The starting design is an 80-residue minibinder that lays its second and third helices against a mostly helical patch of its target, an MPN domain-containing protein from Alphaproteobacteria.

Target sequence: MRNKQVLSSWSAVIDYCHAAMAHETKEQFRILFLDKRNTLIADEVQQQGTIDHTPVYPREVVKRALELSATALILVHNHPSGDPTPSRADIDMTKLIAEAAKPLGIALHDHVIIGKDGHVSLKGLRLF

Starting binder: SPTMTKGERLALYRTLMRDHRAMAAELGPALPQAPIIIEIFEEFFQESLDDGERSEEVLRQMAGFRGLLRVAVAEHRAAQ

Modelled complex:
Amino acid sequence: MRNKQVLSSWSAVIDYCHAAMAHETKEQFRILFLDKRNTLIADEVQQQGTIDHTPVYPREVVKRALELSATALILVHNHPSGDPTPSRADIDMTKLIAEAAKPLGIALHDHVIIGKDGHVSLKGLRLF
Amino acid sequence: SPTMTKGERLALYRTLMRDHRAMAAELGPALPQAPIIIEIFEEFFQESLDDGERSEEVLRQMAGFRGLLRVAVAEHRAAQ
């Protein structure tokens, strides 16, 4: 049985994301599924196709959240360029997932983009 | 642990699904996510039919969604 990690603060989330992605050199999307206590229920890597155009489908995210009985989500990914600046597609996908999850009472806490020398929080920039 | 027979779970499922579909139809484009969520619940209940604990969890999720739909319908009607 794996020990569950509680992600109850911003710095805990960032530390977890950095540790999980510190060695990744290719674009990788992760979805962190959380319960009401912000206990990490699952950390699931989404396979990206080529460069950065394999979409993350809101239906599949919501379906997975329901399978896991998650009540909250965090999206995490890196850009191959090392520049954490959100693209229009990143912002639009984040909004669509948040909108799909909302009628079920599932919170999208943030979307964090990991870059070479830092990170960006879409919630912190008020982009969704 | 399960508290319902399989027949009771089926009956509740049919009631919840009927209510979901009726409210989604009334909302239409006001809640475009509703048909997709209903399809997900249909799939989950079918997959869980022989697992009493799992199907009861699906039914609880469906009842929660019905509550959220009722709020959405009330708001929609008030805006008409």

Binder residues I37, F41, F65 and L68 gather around target L104, and F44 rests on target K63, L66 and E67. Binder E43 forms salt bridges with target R59 and K63, while Q33 and Q61 hydrogen-bond to the target backbone at E99 and L66, respectively. All structures and binding effects here are computed and would need testing in the laboratory.

## Mutant 1

In which direction does I37Y+L68R push binding?

Prediction: Sharply upward. On helix 2, Y37 keeps isoleucine's contacts with target P103 and L104 and adds a hydrogen bond to the A100 backbone. On helix 3, R68 lies against target L104 and G105, leaving P103. Binder Q33 lets go of target E99. Tyrosine's pairing of ring and hydroxyl plausibly helps, though the changes are not separated. This mutant becomes the incumbent, the design that further changes build on and are compared with.

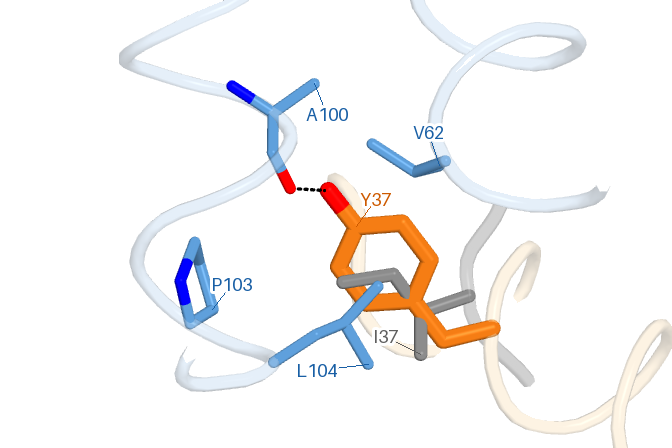
I37Y beside target A100, P103 and L104, with the old side chain gray, the new one orange and target residues blue. The close-ups each come from a single predicted structure, whose polar contacts are dashed; the description keeps to bonds found in a majority of the models.

## Mutant 2

How is binding affected by Y37R+F41L?

Prediction: Very negatively. No reliable bound arrangement emerges. Both original rings touch target L104, so losing them may strip away nonpolar packing.

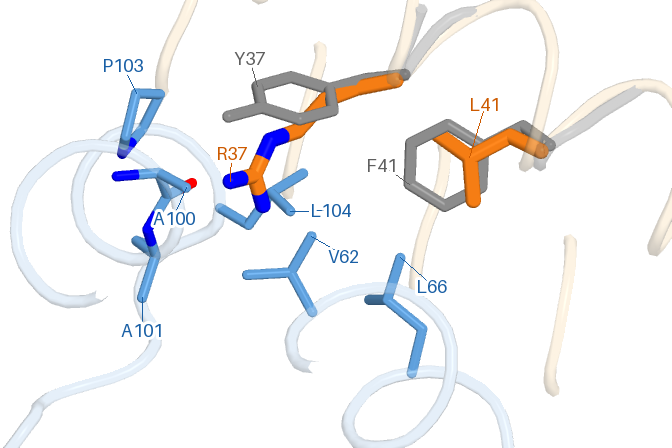
Y37R+F41L overlaid on the incumbent's pose, near target L66, A100 and L104.

## Mutant 3

Is this binder improved by F41Y+Q61I?

Prediction: It appears not; binding worsens greatly. The binder cannot be placed with confidence. Isoleucine cannot make glutamine's side-chain hydrogen bond to target L66, and a hydroxyl at binder position 41 may sit poorly among the target's leucines.

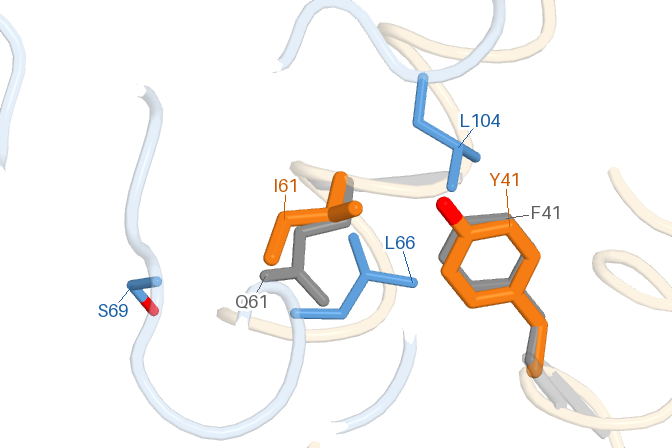
F41Y+Q61I overlaid on the incumbent's pose, near target L66, S69 and L104.

## Mutant 4

In which direction does E39D+G64D push binding?

Prediction: Upward. Neither original residue touches the target steadily; now D39 grazes target R59 and D64 grazes target L104. Binder Q33 also regains its bond to target E99. These modest contacts do not clearly explain the gain, but both changes join the incumbent.

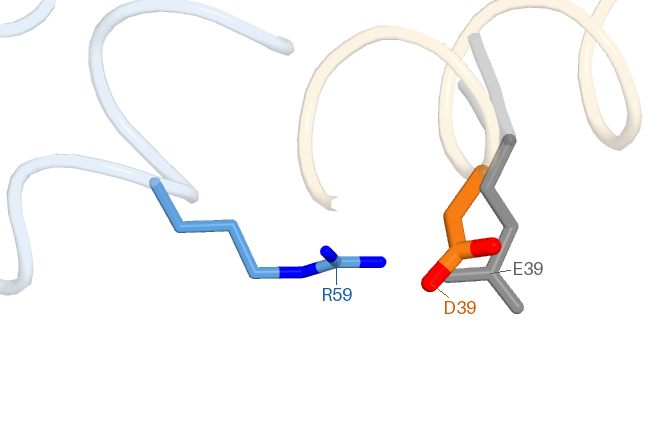
E39D beside target R59.

## Mutant 5

How is binding affected by Q33E+E57Q?

Prediction: Very negatively. E33 loses the backbone bond to target E99, while Q57 preserves glutamate's hydrogen bond to target S69. Placing an acid near E99 may be costly, although the charge removed at binder position 57 could also matter.

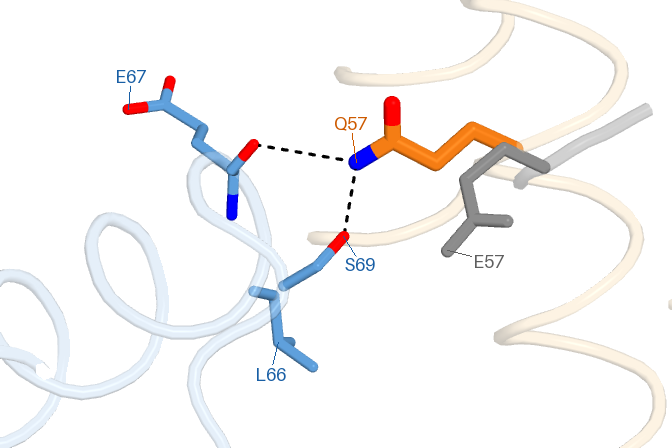
E57Q near target L66, E67 and S69.

## Mutant 6

Is this binder improved by F44R+Q61I?

Prediction: It appears not; binding falls steeply. The modelled complex is too uncertain to read. Likely costs are the nonpolar ring that covers target K63, L66 and E67, and the amide that bonds to L66.

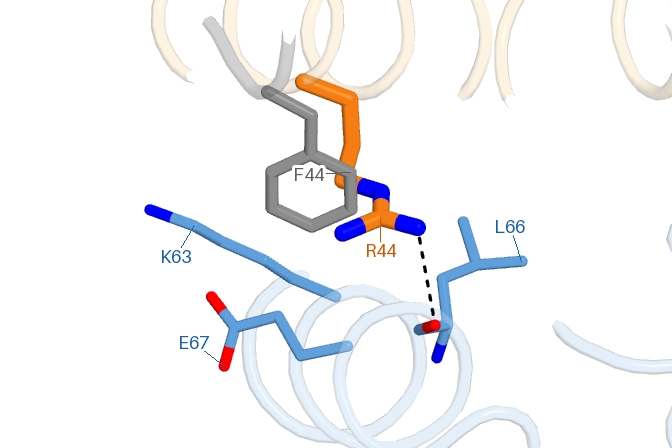
F44R near target K63, L66 and E67.

## Mutant 7

In which direction does D39T push binding?

Prediction: Nowhere; it stays about level. The faint contact with target R59 disappears, as does binder Q33's bond to target E99, suggesting that neither is essential. The incumbent keeps D39.

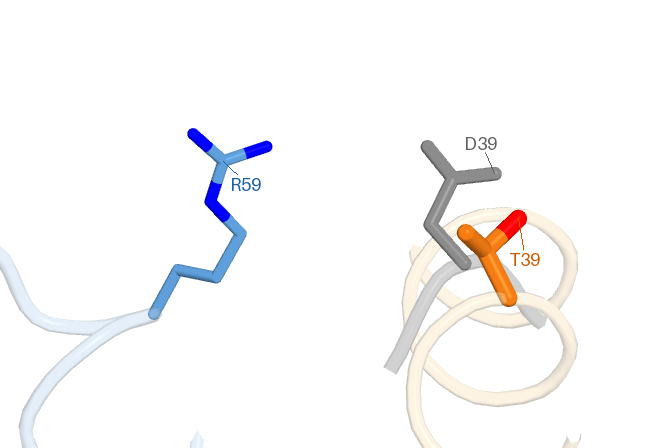
D39T beside target R59.

## Mutant 8

How is binding affected by E43Q+Q61L?

Prediction: Very negatively. The binder finds no dependable placement. One change removes the charge that pairs with target K63, the other the amide that bonds to target L66. Either loss could be responsible.

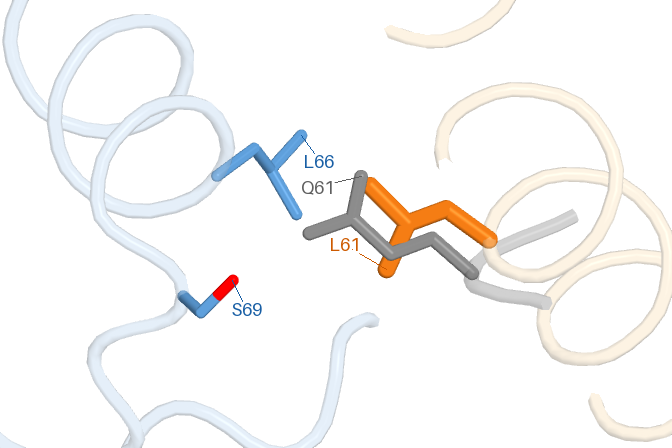
Q61L near target L66 and S69.

## Mutant 9

Is this binder improved by Y37E+E57R?

Prediction: It appears not; binding is much weaker. E37 still touches target L104 but gives up P103 and the A100 bond. R57 only brushes target E67 and S69, without the former hydrogen bond. A carboxylate probably suits tyrosine's nonpolar surroundings poorly, though both changes may contribute.

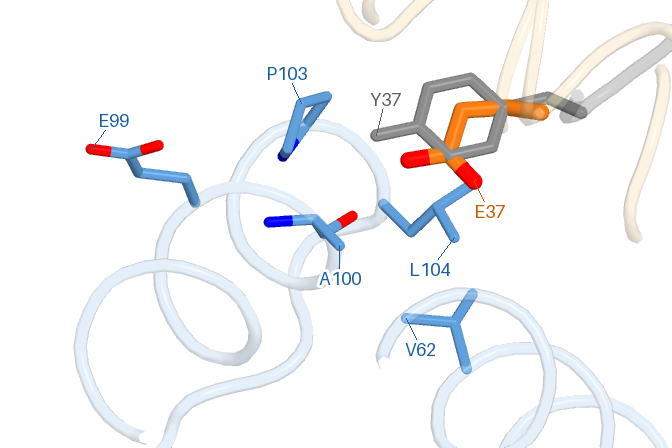
Y37E near target A100, P103 and L104.

## Mutant 10

In which direction does Q61V push binding?

Prediction: Steeply downward. Glutamine both rests against target L66 and bonds to its backbone, whereas the shorter, nonpolar valine hardly reaches it. Because this change stands alone, it suggests that binder position 61 needs glutamine's reach, its amide, or both.

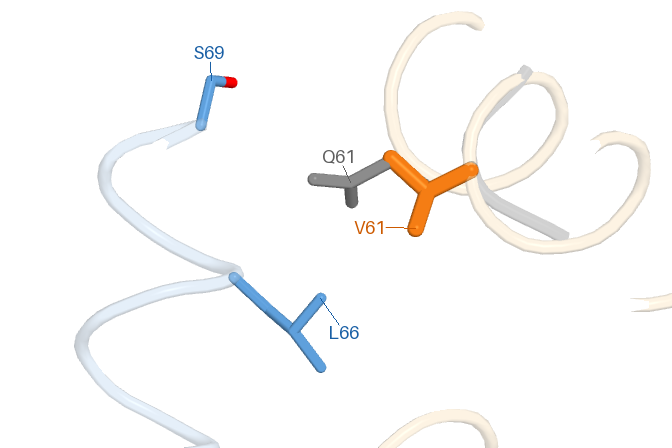
Q61V near target L66 and S69.

## Mutant 11

How is binding affected by Y37D+F44Q?

Prediction: Very negatively. No trustworthy complex results. Smaller, polar side chains replace two rings on helix 2, presumably weakening the packing around both L104 and L66 of the target.

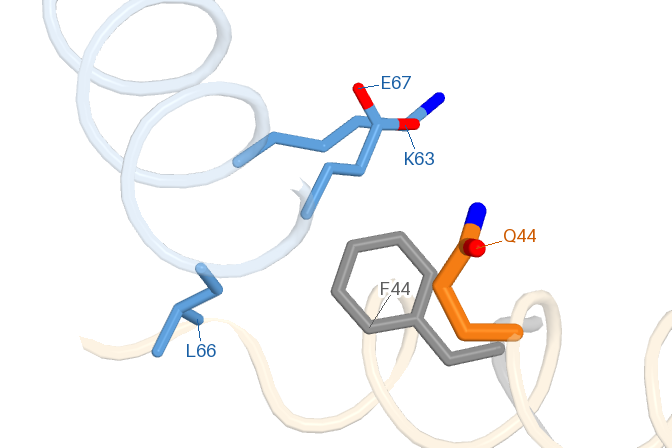
F44Q overlaid on the incumbent's pose, near target K63, L66 and E67.

## Mutant 12

Is this binder improved by F44E+E57D?

Prediction: It appears not; binding worsens greatly. E44 loses the ring's contacts with target K63 and L66 and sits close to the negatively charged E67, as binder E47 now does too. D57 retains the bond to target S69, so repulsion and lost packing at binder position 44 seem the likelier causes.

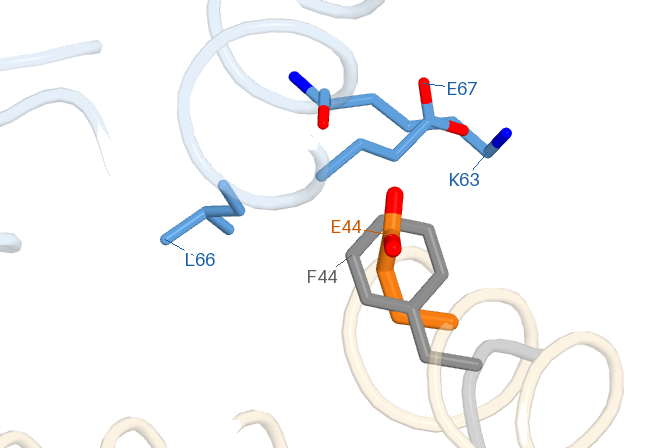
F44E near target K63, L66 and E67.

## Mutant 13

In which direction does R68K push binding?

Prediction: Nowhere, really. Lysine keeps the contact with target L104 and drops the one with G105. Either long, positively charged side chain seems to serve, and R68 stays.

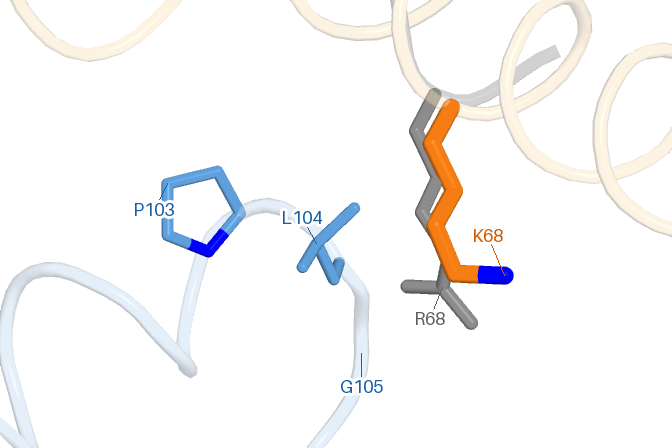
R68K near target P103, L104 and G105.

## Mutant 14

How is binding affected by Y37W?

Prediction: Very negatively. Like tyrosine, tryptophan bonds to the target's A100 backbone and covers P103 and L104, so those contacts do not explain the drop. Its bulk may disturb the fit. Binder E47 also nears target E67, but that need not be the cause.

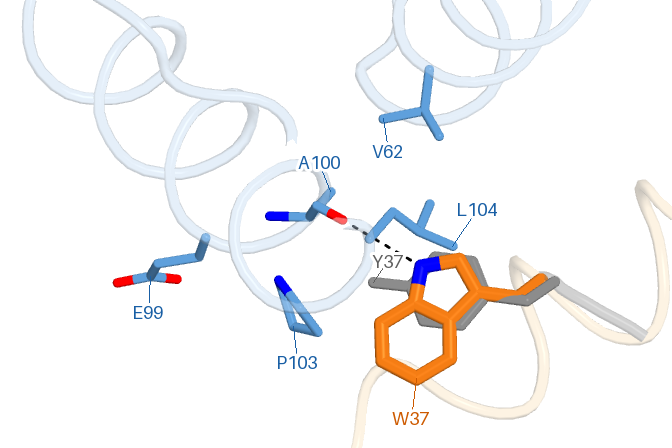
Y37W near target V62, A100, P103 and L104.

## Mutant 15

Is this binder improved by F44L?

Prediction: It appears so. Leucine keeps the contacts with target K63, L66 and E67. Binder E43 gains a salt bridge to target R59, and binder E47 gains one to target K63 despite approaching E67's like charge. A smaller nonpolar side chain may let these pairs close up. L44 joins the incumbent.

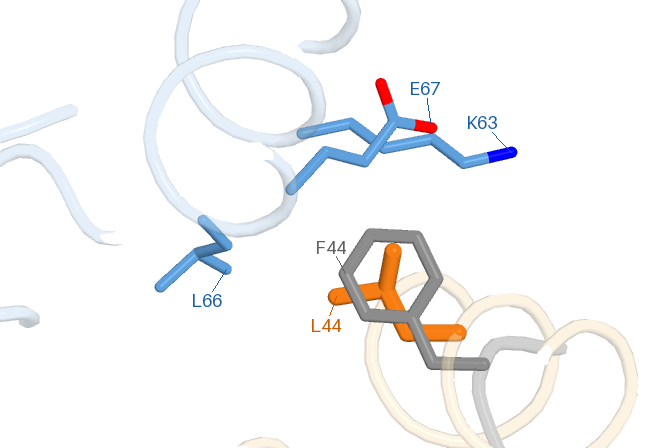
F44L near target K63, L66 and E67.

## Mutant 16

In which direction does I40D push binding?

Prediction: Sharply downward. Isoleucine, on helix 2, lies against target R59 and K63. Aspartate forms a salt bridge with K63 but loses R59, and the binder sits differently. Arginine and lysine have long hydrocarbon stems, and covering them seems worth more here than another charge pair.

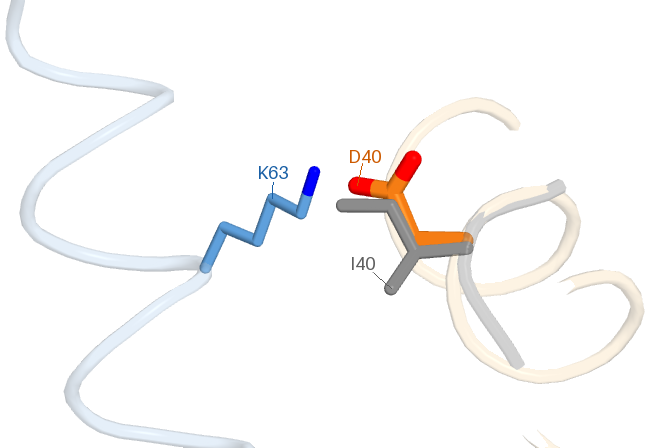
I40D beside target K63, with the old binder overlaid on the new pose.

## Mutant 17

How is binding affected by Q33V+L44V?

Prediction: Very negatively. V33 gives up light contacts with target E99 and P103, V44 no longer reaches target L66, and binder L31 leaves target P103. Valine's short reach and lower tendency to form helices could hurt at either site.

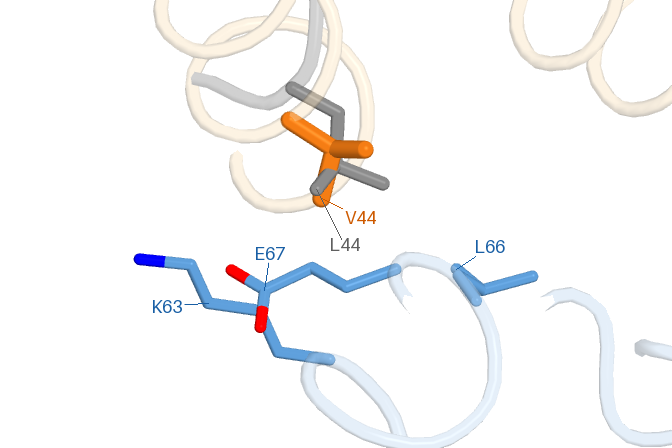
L44V near target K63, L66 and E67.

## Mutant 18

Is this binder improved by D39Q?

Prediction: It appears not; little changes. Glutamine turns a glancing contact with target R59 into a hydrogen bond, but binder I36 loses its hold on that arginine. The effects may cancel, and D39 stays.

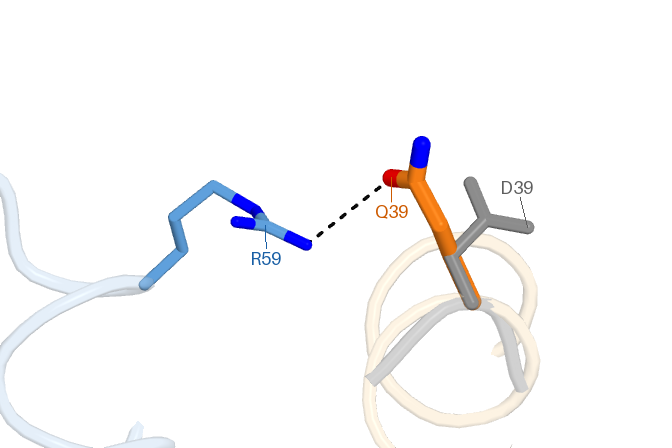
D39Q beside target R59.

## Mutant 19

In which direction does Y37A+Q61V push binding?

Prediction: Far downward. The binder's position becomes uncertain. Neither new side chain can hydrogen-bond, so the links to the target backbone at A100 and L66 are presumably lost, along with some packing.

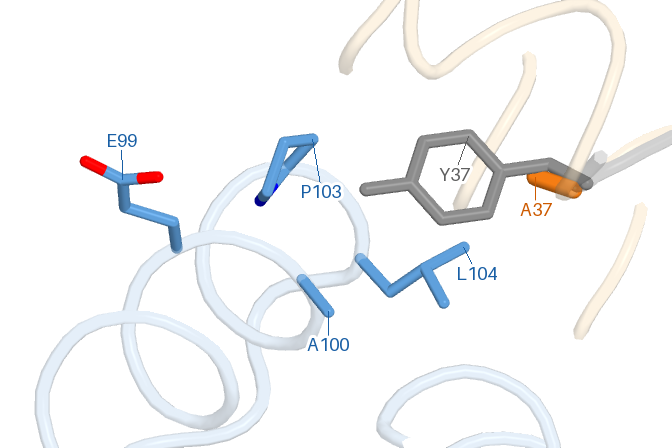
Y37A overlaid on the incumbent's pose, near target A100, P103 and L104.

## What the target favors

The best design carries I37Y+E39D+F44L+G64D+L68R. It is predicted to bind far better than the start, with a confidently modelled interface.

Final binder: SPTMTKGERLALYRTLMRDHRAMAAELGPALPQAPIYIDIFEELFQESLDDGERSEEVLRQMADFRGRLRVAVAEHRAAQ

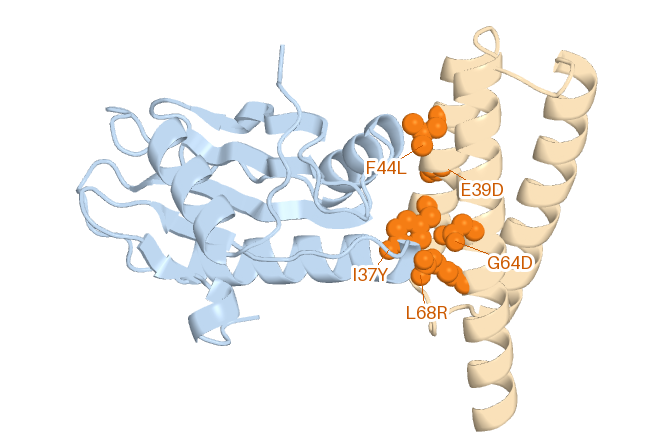
The final complex, with the target pale blue, the binder pale orange and side chains that differ from the start as orange spheres.

The predictions favor a binder that covers target L66, P103 and L104 while hydrogen-bonding to the nearby backbone. Binder Y37 and Q61 each do both jobs. Around them, the favored design has nonpolar I40, F41 and F65, and leucine in preference to phenylalanine at position 44. Binder E43 pairs with target R59 and K63, binder E47 with K63, and binder E57 bonds to target S69, though none of these acids is tested alone. Binder position 68 accepts arginine or lysine, and position 39 tolerates aspartate, threonine or glutamine.

In the binder, the predictions argue most directly against tryptophan at 37, aspartate at 40 and valine at 61. With less certainty, paired changes also discourage small or charged residues at 37, polar or short ones at 44, other nonpolar residues at 61, and replacing Q33 or F41.